# A minibinder against a YwqH-like protein from Virgibacillus

The binder covers a helical surface of a YwqH-like family protein from Virgibacillus, where exposed nonpolar side chains lie among acidic and basic ones. The target sequence may represent a single domain. All structures and effects described here are computed predictions, unverified by measurement.

Target sequence: MSADLYSINSELMEVQRLIGAQSLSLAGQREKLSRLEKALRDLHNSKSDFYETEEICSKPGFAAKTFHGNHARDLTELKEGDLRKSFAYIPDHQIAAVEDKIQEKIRMIEGEMRSLKSSISSLESRRSTLQVRKQEVQSQT

Starting binder, 84 residues: MNRFQKAFKKYIEELEKLLKSSDNSTQKKIILKQIKLLKAFYSILIEVERIDGTDDYDDVEKSIKKMFQKFINKIAKAYPKSKK

Predicted structure:
């Protein structure tokens, strides 16, 4: 094997190794993105459930209908307060803070994916160039 | 079993018992929503825990664990029949 052909084959092996490694990394980032996007949707949908249940707990007569009490006013004040506190204390700022952190992570992953796609594209072009060069050297036997 | 999985299983069982013993449609609606929320928050925690595949820190995971723990604590306070 000529020194030129040995050098071309060595570079082809390294380029193919890098394409393989970066393609695996890109697939890993795609999986992370898919999971975070699902988590963000599920979290956003959970907000409506919070607001819906908070509305139910705040309506007049809630405790009387819930507990069948003959002293509905006393039960309403006691039970309604406890139930409202249960739902009112996962406030918008905690859900929003989690949403913000997920969105920040998504942006980071999307940036990494763009960099990987660009690098893989460059490596594929280099591989094509080396393959043409190899054929030219082999034809000069 | 980790502590979040144990808490999830414990409070799902307690809420389901309360649902079956309830004779009020408004109370049933609230308990059903709490069950749905608990399942959603736990599912989100599990999905995010699987993302890294390693034990390195993650602000997202910590934030979700904090939210989940606060929700569990509020359920325990709201339905005290099981606490004693």
């Amino acid at each position: 094997m000529s020194a030129d052909l040995y050098s071309i084959n060595s570079e082809l092996m390294e380029v193919q190794r890098l394409i393989g490694a970066q393609s695996l990394s890109l697939a890993g980032q795609r999986e992370k993105l898919s999971r975070l996007e699902k988590a963000l949707r599920d979290l956003h949908n959970s907000k409506s459930d919070f607001y819906e249940t908070e509305e139910i707990c705040s309506k007049p007569g809630f405790a009387a209908k819930t507990f069948h009490g003959n002293h509905a006013r006393d039960l309403t004040e006691l039970k309604e307060g406890d139930l409202r506190k249960s739902f009112a204390y996962i406030p918008d700022h905690q859900i929003a803070a989690v949403e913000d952190k997920i969105q920040e992570k998504i942006r980071m992953i999307e940036g990494e994916m763009r960099s990987l796609k660009s690098s893989i594209s460059s490596l594929e072009s280099r591989r094509s160039t080396l393959q043409v060069r190899k054929q030219e050297v082999q034809s000069q036997t | 079993m980790n502590r979040f999985q144990k808490a999830f299983k414990k409070y799902i069982e307690e809420l389901e018992k309360l649902l079956k013993s309830s004779d009020n449609s408004t109370q049933k609606k609230i308990i059903l929503k709490q069950i749905k929320l608990l399942k959603a928050f736990y599912s989100i925690l599990i999905e995010v825990e699987r993302i890294d595949g390693t034990d390195d820190y993650d602000d997202v995971e910590k934030s979700i664990k904090k939210m989940f723990q606060k929700f569990i604590n509020k359920i325990a306070k709201a339905y005290p029949k099981s606490k004693k």

The binder's helix 2 runs from target F62 past D49 and F50 to R35, while helix 3 runs from target K101 toward S86. Each step makes replacements in the parent, the best binder so far, and is compared with it.

## Helix 2 and the surface around target D49

The K36S/L37A variant is predicted to bind more weakly than the parent. Binder K36 forms a salt bridge with target D49, and L37 rests against target S46, D49 and F50. The variant has no reliable placement, but its short side chains plausibly give up both charge pairing and nonpolar contact.

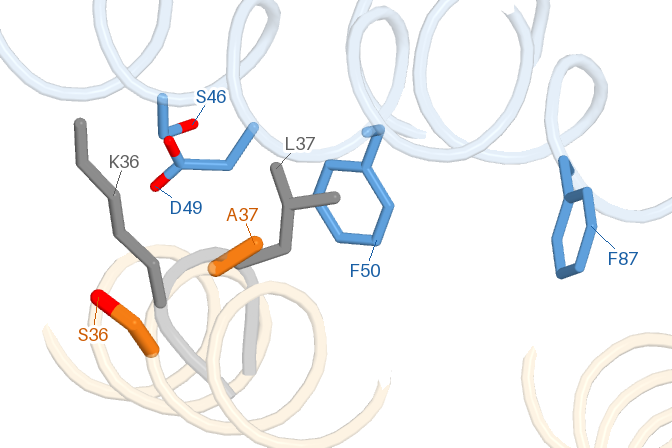
L37A and K36S near target S46, D49 and F50, with old side chains gray, new ones orange and target residues blue. Only one of the repeated predictions is pictured each time, with dashes for its possible hydrogen bonds; some don't hold up in repeat predictions, and the text doesn't count them.

Introduced into the parent, K33N and S43D impair predicted binding. Binder K33 pairs with target D49 and E52, whereas S43 only grazes target K38. The new binding mode is uncertain, though neutral asparagine cannot reproduce the lysine's salt bridges.

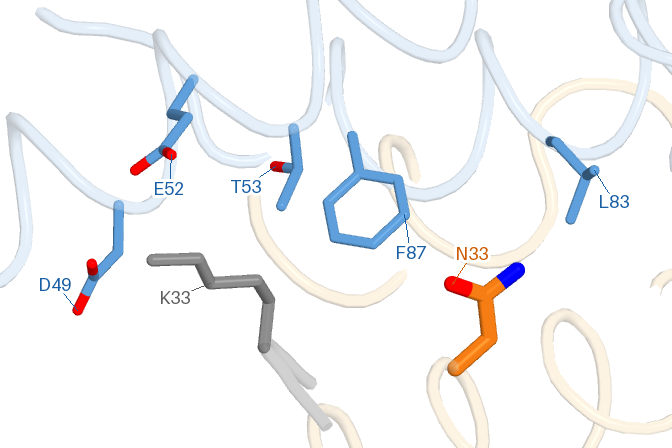
K33N near target D49, E52 and T53, with the variant laid onto the parent's pose.

With T26D and V60I, the binder is expected to hold the target less firmly. Position 26 loses its contact with target F62, and position 60 keeps target I102 but loses K101. The binder also shifts, drawing its I30 and Q34 away from target F87 and its M67 away from target L43.

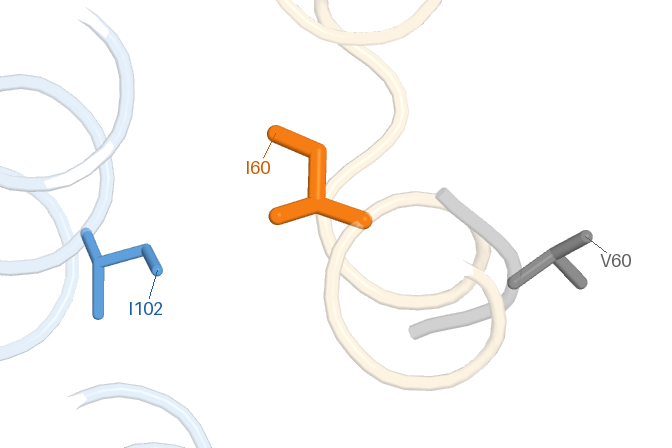
V60I beside target I102, with the old binder laid onto the new pose.

If the binder acquires I30T, S63T and I75S, the modelled complex is much less stable. Binder I30 lies against target I56, F62 and F87, while the other two positions hardly reach the target. No dependable pose emerges, but making both isoleucines polar could cost interface and internal packing.

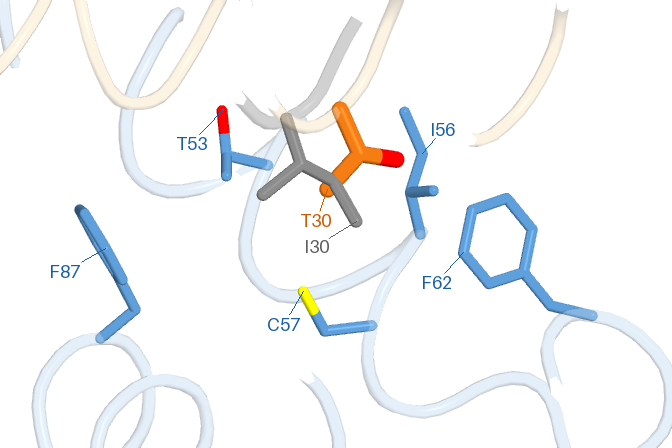
I30T near target I56, F62 and F87.

## Helix 3 and its neighbors

Against the parent, the S63L/A78L/K81M variant is predicted to be the stronger binder. Binder S63 and A78 only skim the target, whereas L63 lies along target K101 and L78 reaches target L83 and F87. M81, like the lysine before it, makes no lasting contact. Elsewhere, binder F41 gains target I95, M67 gains target Q94, and D59 forms a salt bridge with target K105. The leucines probably fill unused space, though neither is tested alone. All three replacements are carried forward.

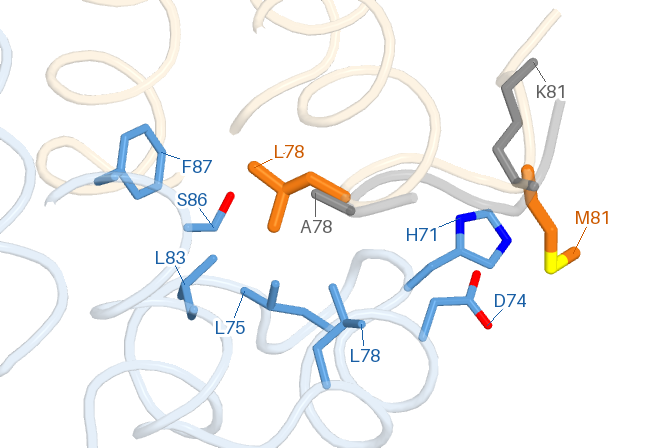
A78L and K81M, with target L83, S86 and F87.

After Q27K and M67L, predicted binding is sharply reduced. Position 27 keeps target F67 but loses T66. Position 67 retains target Q94 and I95 and exchanges L43 for I90, suggesting that branched leucine cannot match methionine's flexible reach.

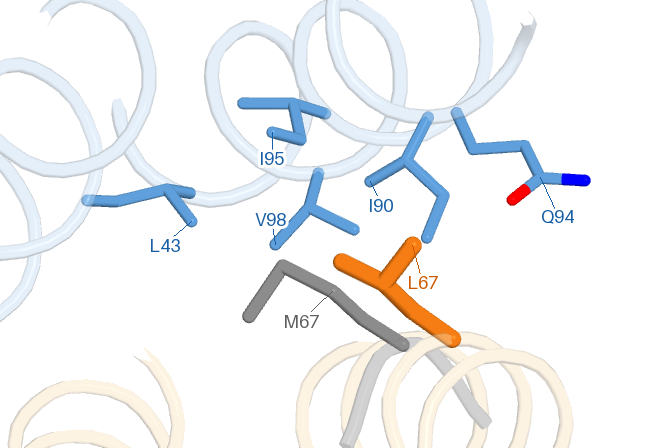
M67L among target L43, I90, Q94 and I95.

The T26D/F71Y variant is a much weaker binder than the parent in the model. Position 26 moves from glancing contact with target I56 and F62 to glancing contact with T66. Binder Y71 keeps target I90 and adds F50, while F41 loses target I95. These changes hardly explain so large a drop, but both T26D variants fare worse, so a charge near this nonpolar patch may be unfavorable.

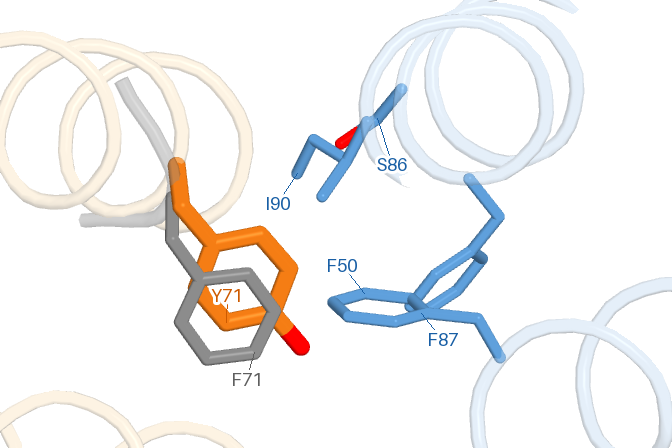
F71Y beside target F50 and I90.

Placed in the parent, D59E, V60I and M67L greatly impair computed binding. Binder E59 keeps the salt bridge to target K101 but loses the one to K105, and I60 touches the same residues as valine. L67 again fails to reach target L43.

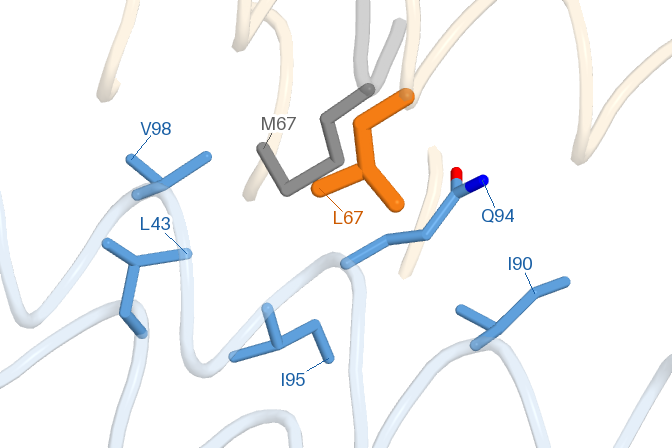
M67L with target L43, Q94, I95 and V98.

With K33E, V48I and M67L, the binder is predicted to grip far less firmly. Its placement is unresolved, but E33 would put a negative charge where lysine pairs with target D49 and E52. Binder V48 only brushes target L36 and A39 in the parent. Every M67L variant fares much worse, although each carries other replacements.

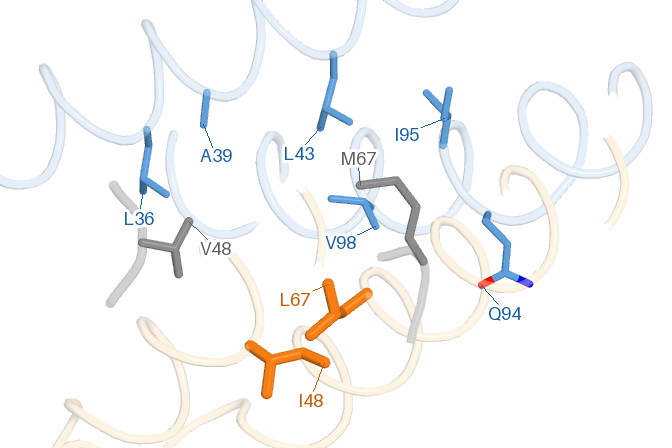
M67L and V48I near target L36, A39, L43 and I95, with the variant laid onto the parent's pose.

## The surface around target F50

Given L37M and L78P, the complex is expected to be far less stable. The parent's L37 contacts target S46, D49 and F50, and its L78 covers target L83 and F87. The model cannot place the variant with confidence. Proline may distort helix 3, so the result says little about methionine.

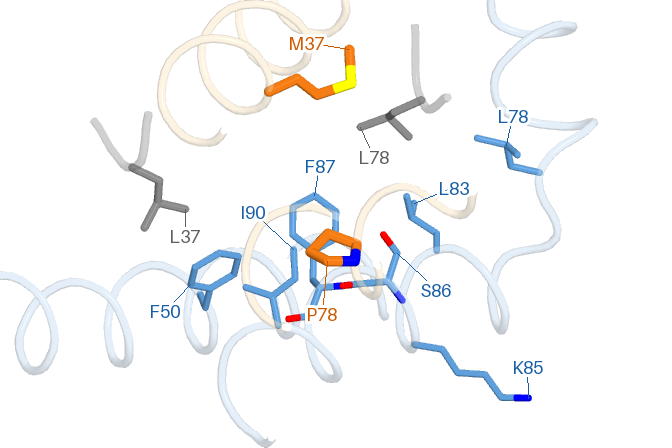
L37M and L78P near target F50, L83 and F87, with the variant laid onto the parent's pose.

Relative to the parent, the L37I/Y57F variant is probably much the weaker binder. Binder I37 keeps target D49 and F50 but loses S46. Position 57 sheds its hydroxyl, keeps target K105 and trades K32 and I109 for L36. This step cannot separate the two effects.

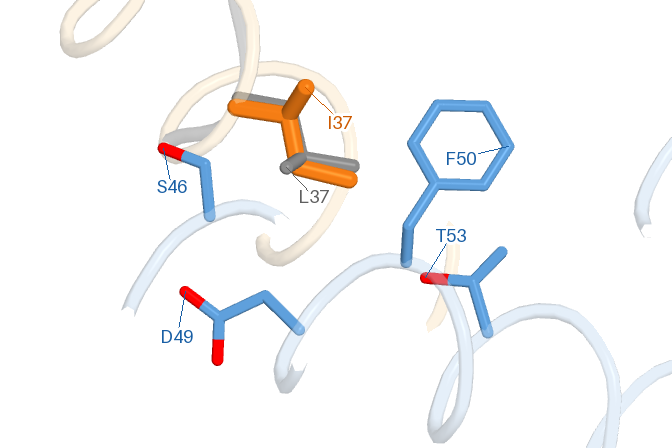
L37I beside target S46, D49 and F50.

Computed binding after L37Y and Y79N falls steeply, and no trustworthy pose is found. Tyrosine may be too bulky for leucine's place beside target S46, D49 and F50. The second replacement removes a binder ring that touches target F67.

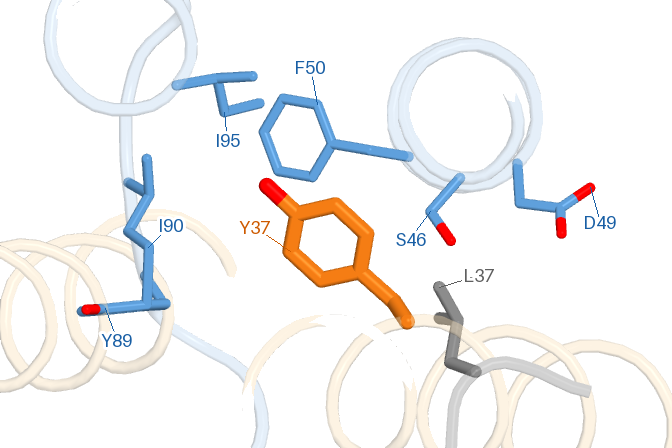
L37Y near target S46, D49 and F50.

The R50F/I64T/F71W variant is predicted to be a far weaker binder. In the parent, R50 sits near the like charge of target R35, I64 meets target V98, and F71 meets target I90. The new arrangement is uncertain, but threonine offers less nonpolar surface and tryptophan may crowd its site.

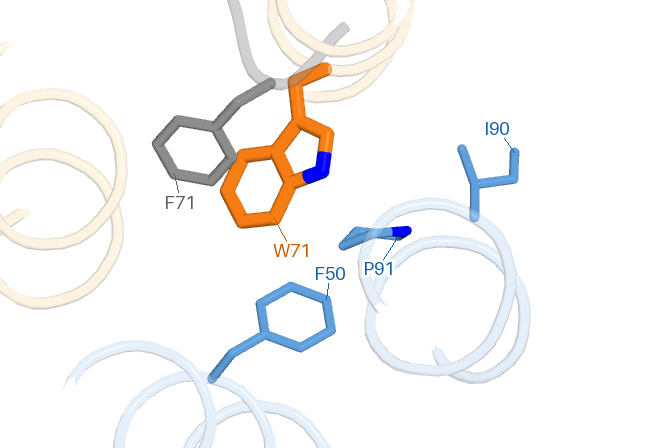
F71W near target F50, I90 and P91.

## The surface from target L83 to Q94 and its flanks

Swapped into the parent, R50K and K70F leave predicted binding essentially unaltered. Binder K50 remains a positive charge beside target R35. F70 keeps target Q94 and adds Y89 and I90, and binder F41 and M67 also gain I90, while Y57 loses target I109. The added contacts bring no clear benefit, and the parent is retained.

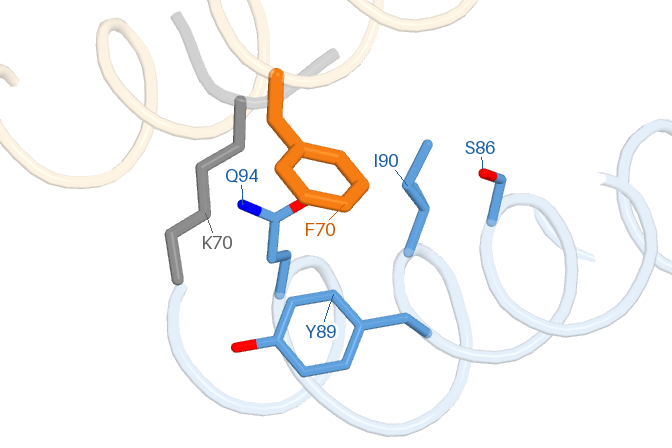
K70F beside target Y89, I90 and Q94.

With I72L and K74F, the binder is expected to hold the target more firmly. Position 72 has no persistent target contact in either form. Binder K74 touches target S86, whereas F74 reaches L83 and F87. A ring on this nonpolar patch is the likelier source of the gain, which comes despite binder Y57 losing target I109. Both replacements are carried forward.

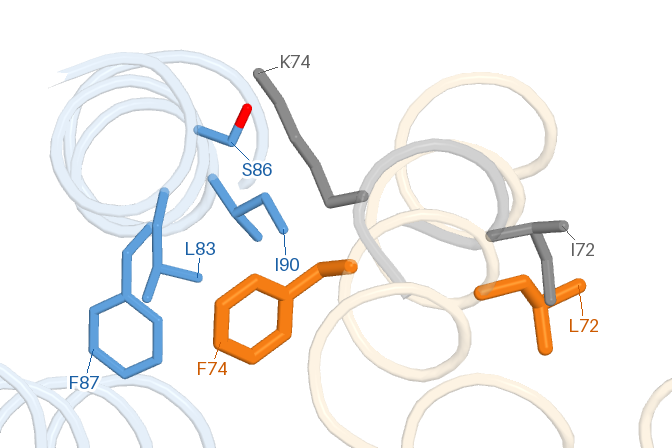
K74F and I72L, with target L83, S86 and F87.

Once the binder takes I64T and F74Y, the modelled complex is less stable. Binder Y74 preserves the contacts with target L83 and F87. T64, however, scarcely reaches target V98, which isoleucine covers, and binder V60 loses target I102.

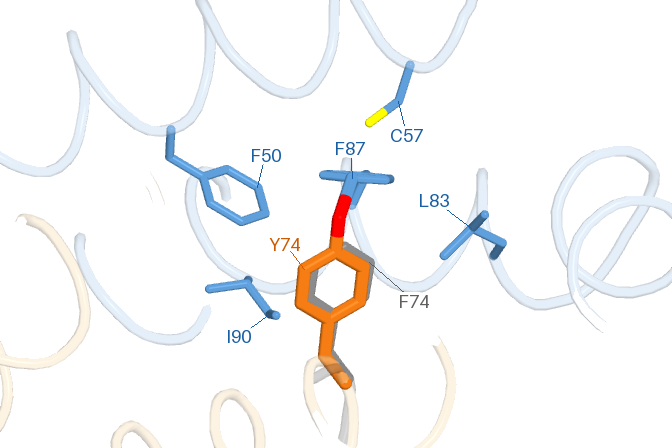
F74Y among target F50, L83 and F87.

Compared with the parent, the I44V/F74Y variant is predicted to bind about equally well, and it is not carried forward. Binder V44 keeps target A39 and L43 but loses D42, which gains a hydrogen bond from binder S43. Binder K33 adds target T53, and Y57 adds target L36. Y74 again keeps its partners and appears tolerated, pointing to I64T as the likelier liability in the previous step.

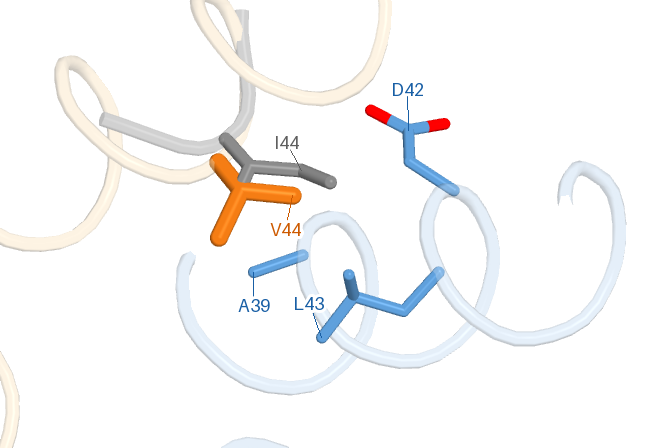
I44V beside target A39, D42 and L43.

After L37I and F71Y, predicted binding is improved. Binder I37 keeps target D49 and F50 while losing S46, and Y71 keeps target F50 and I90. Binder Q27, I30 and K33 gain contact with target F62, T53 and D49, respectively. Binder N24 loses its hydrogen bond to the backbone of target K65, V60 loses target I102, and K70 loses target I90. These exchanges do not clearly explain the gain. Both replacements are kept, and their earlier poor showings may reflect their companions, Y57F and T26D, or the different parent.

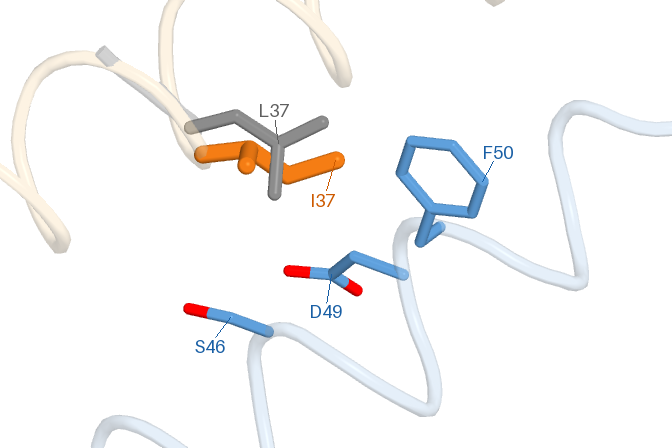
L37I with target S46, D49 and F50.

## The complete interface

The best design carries L37I, S63L, F71Y, I72L, K74F, A78L and K81M. It is predicted to bind far better than the starting binder, with a confidently modelled interface.

Final binder: MNRFQKAFKKYIEELEKLLKSSDNSTQKKIILKQIKILKAFYSILIEVERIDGTDDYDDVEKLIKKMFQKYLNFIAKLYPMSKK

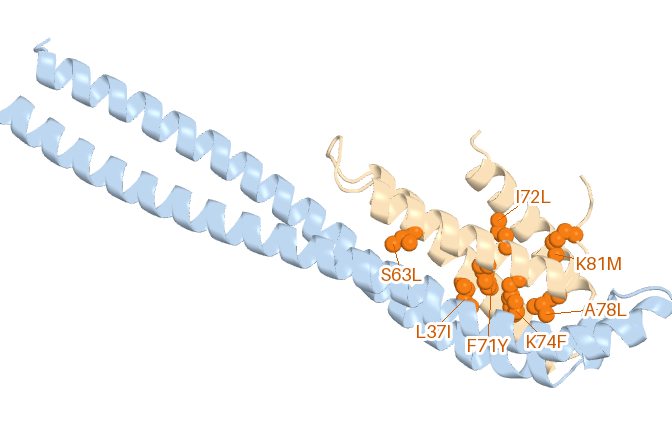
The final complex, with the target pale blue, the binder pale orange and side chains that differ from the start shown as orange spheres.

## What the target wants from a binder

The predictions favor broad coverage of the target's nonpolar surface. On helix 3, this means an aromatic ring at binder position 74 against target L83 and F87, another at 71 against target F50 and I90, and leucine at 78 against target I56 and L83. Binder M67 spans target L43 to V98, I64 covers target V98, and L63 lies along target K101. On helix 2, the favored residues are isoleucine at 30 against target I56 and F62, isoleucine or leucine at 37 against target F50, and isoleucine or valine at 44 against target A39 and L43.

Complementary charges border this surface. Binder K33 and K36 face the acidic patch of target D49 and E52, E47 pairs with target R35, and D59 pairs with target K101 and K105.

The predictions disfavor removing or reversing the lysine charges, placing polar residues at 30 or 64, and using alanine or tyrosine at 37. They also disfavor aspartate at 26, isoleucine at 60, leucine at 67, tryptophan at 71 and proline within helix 3. Because every step combines replacements, each of these preferences remains an inference.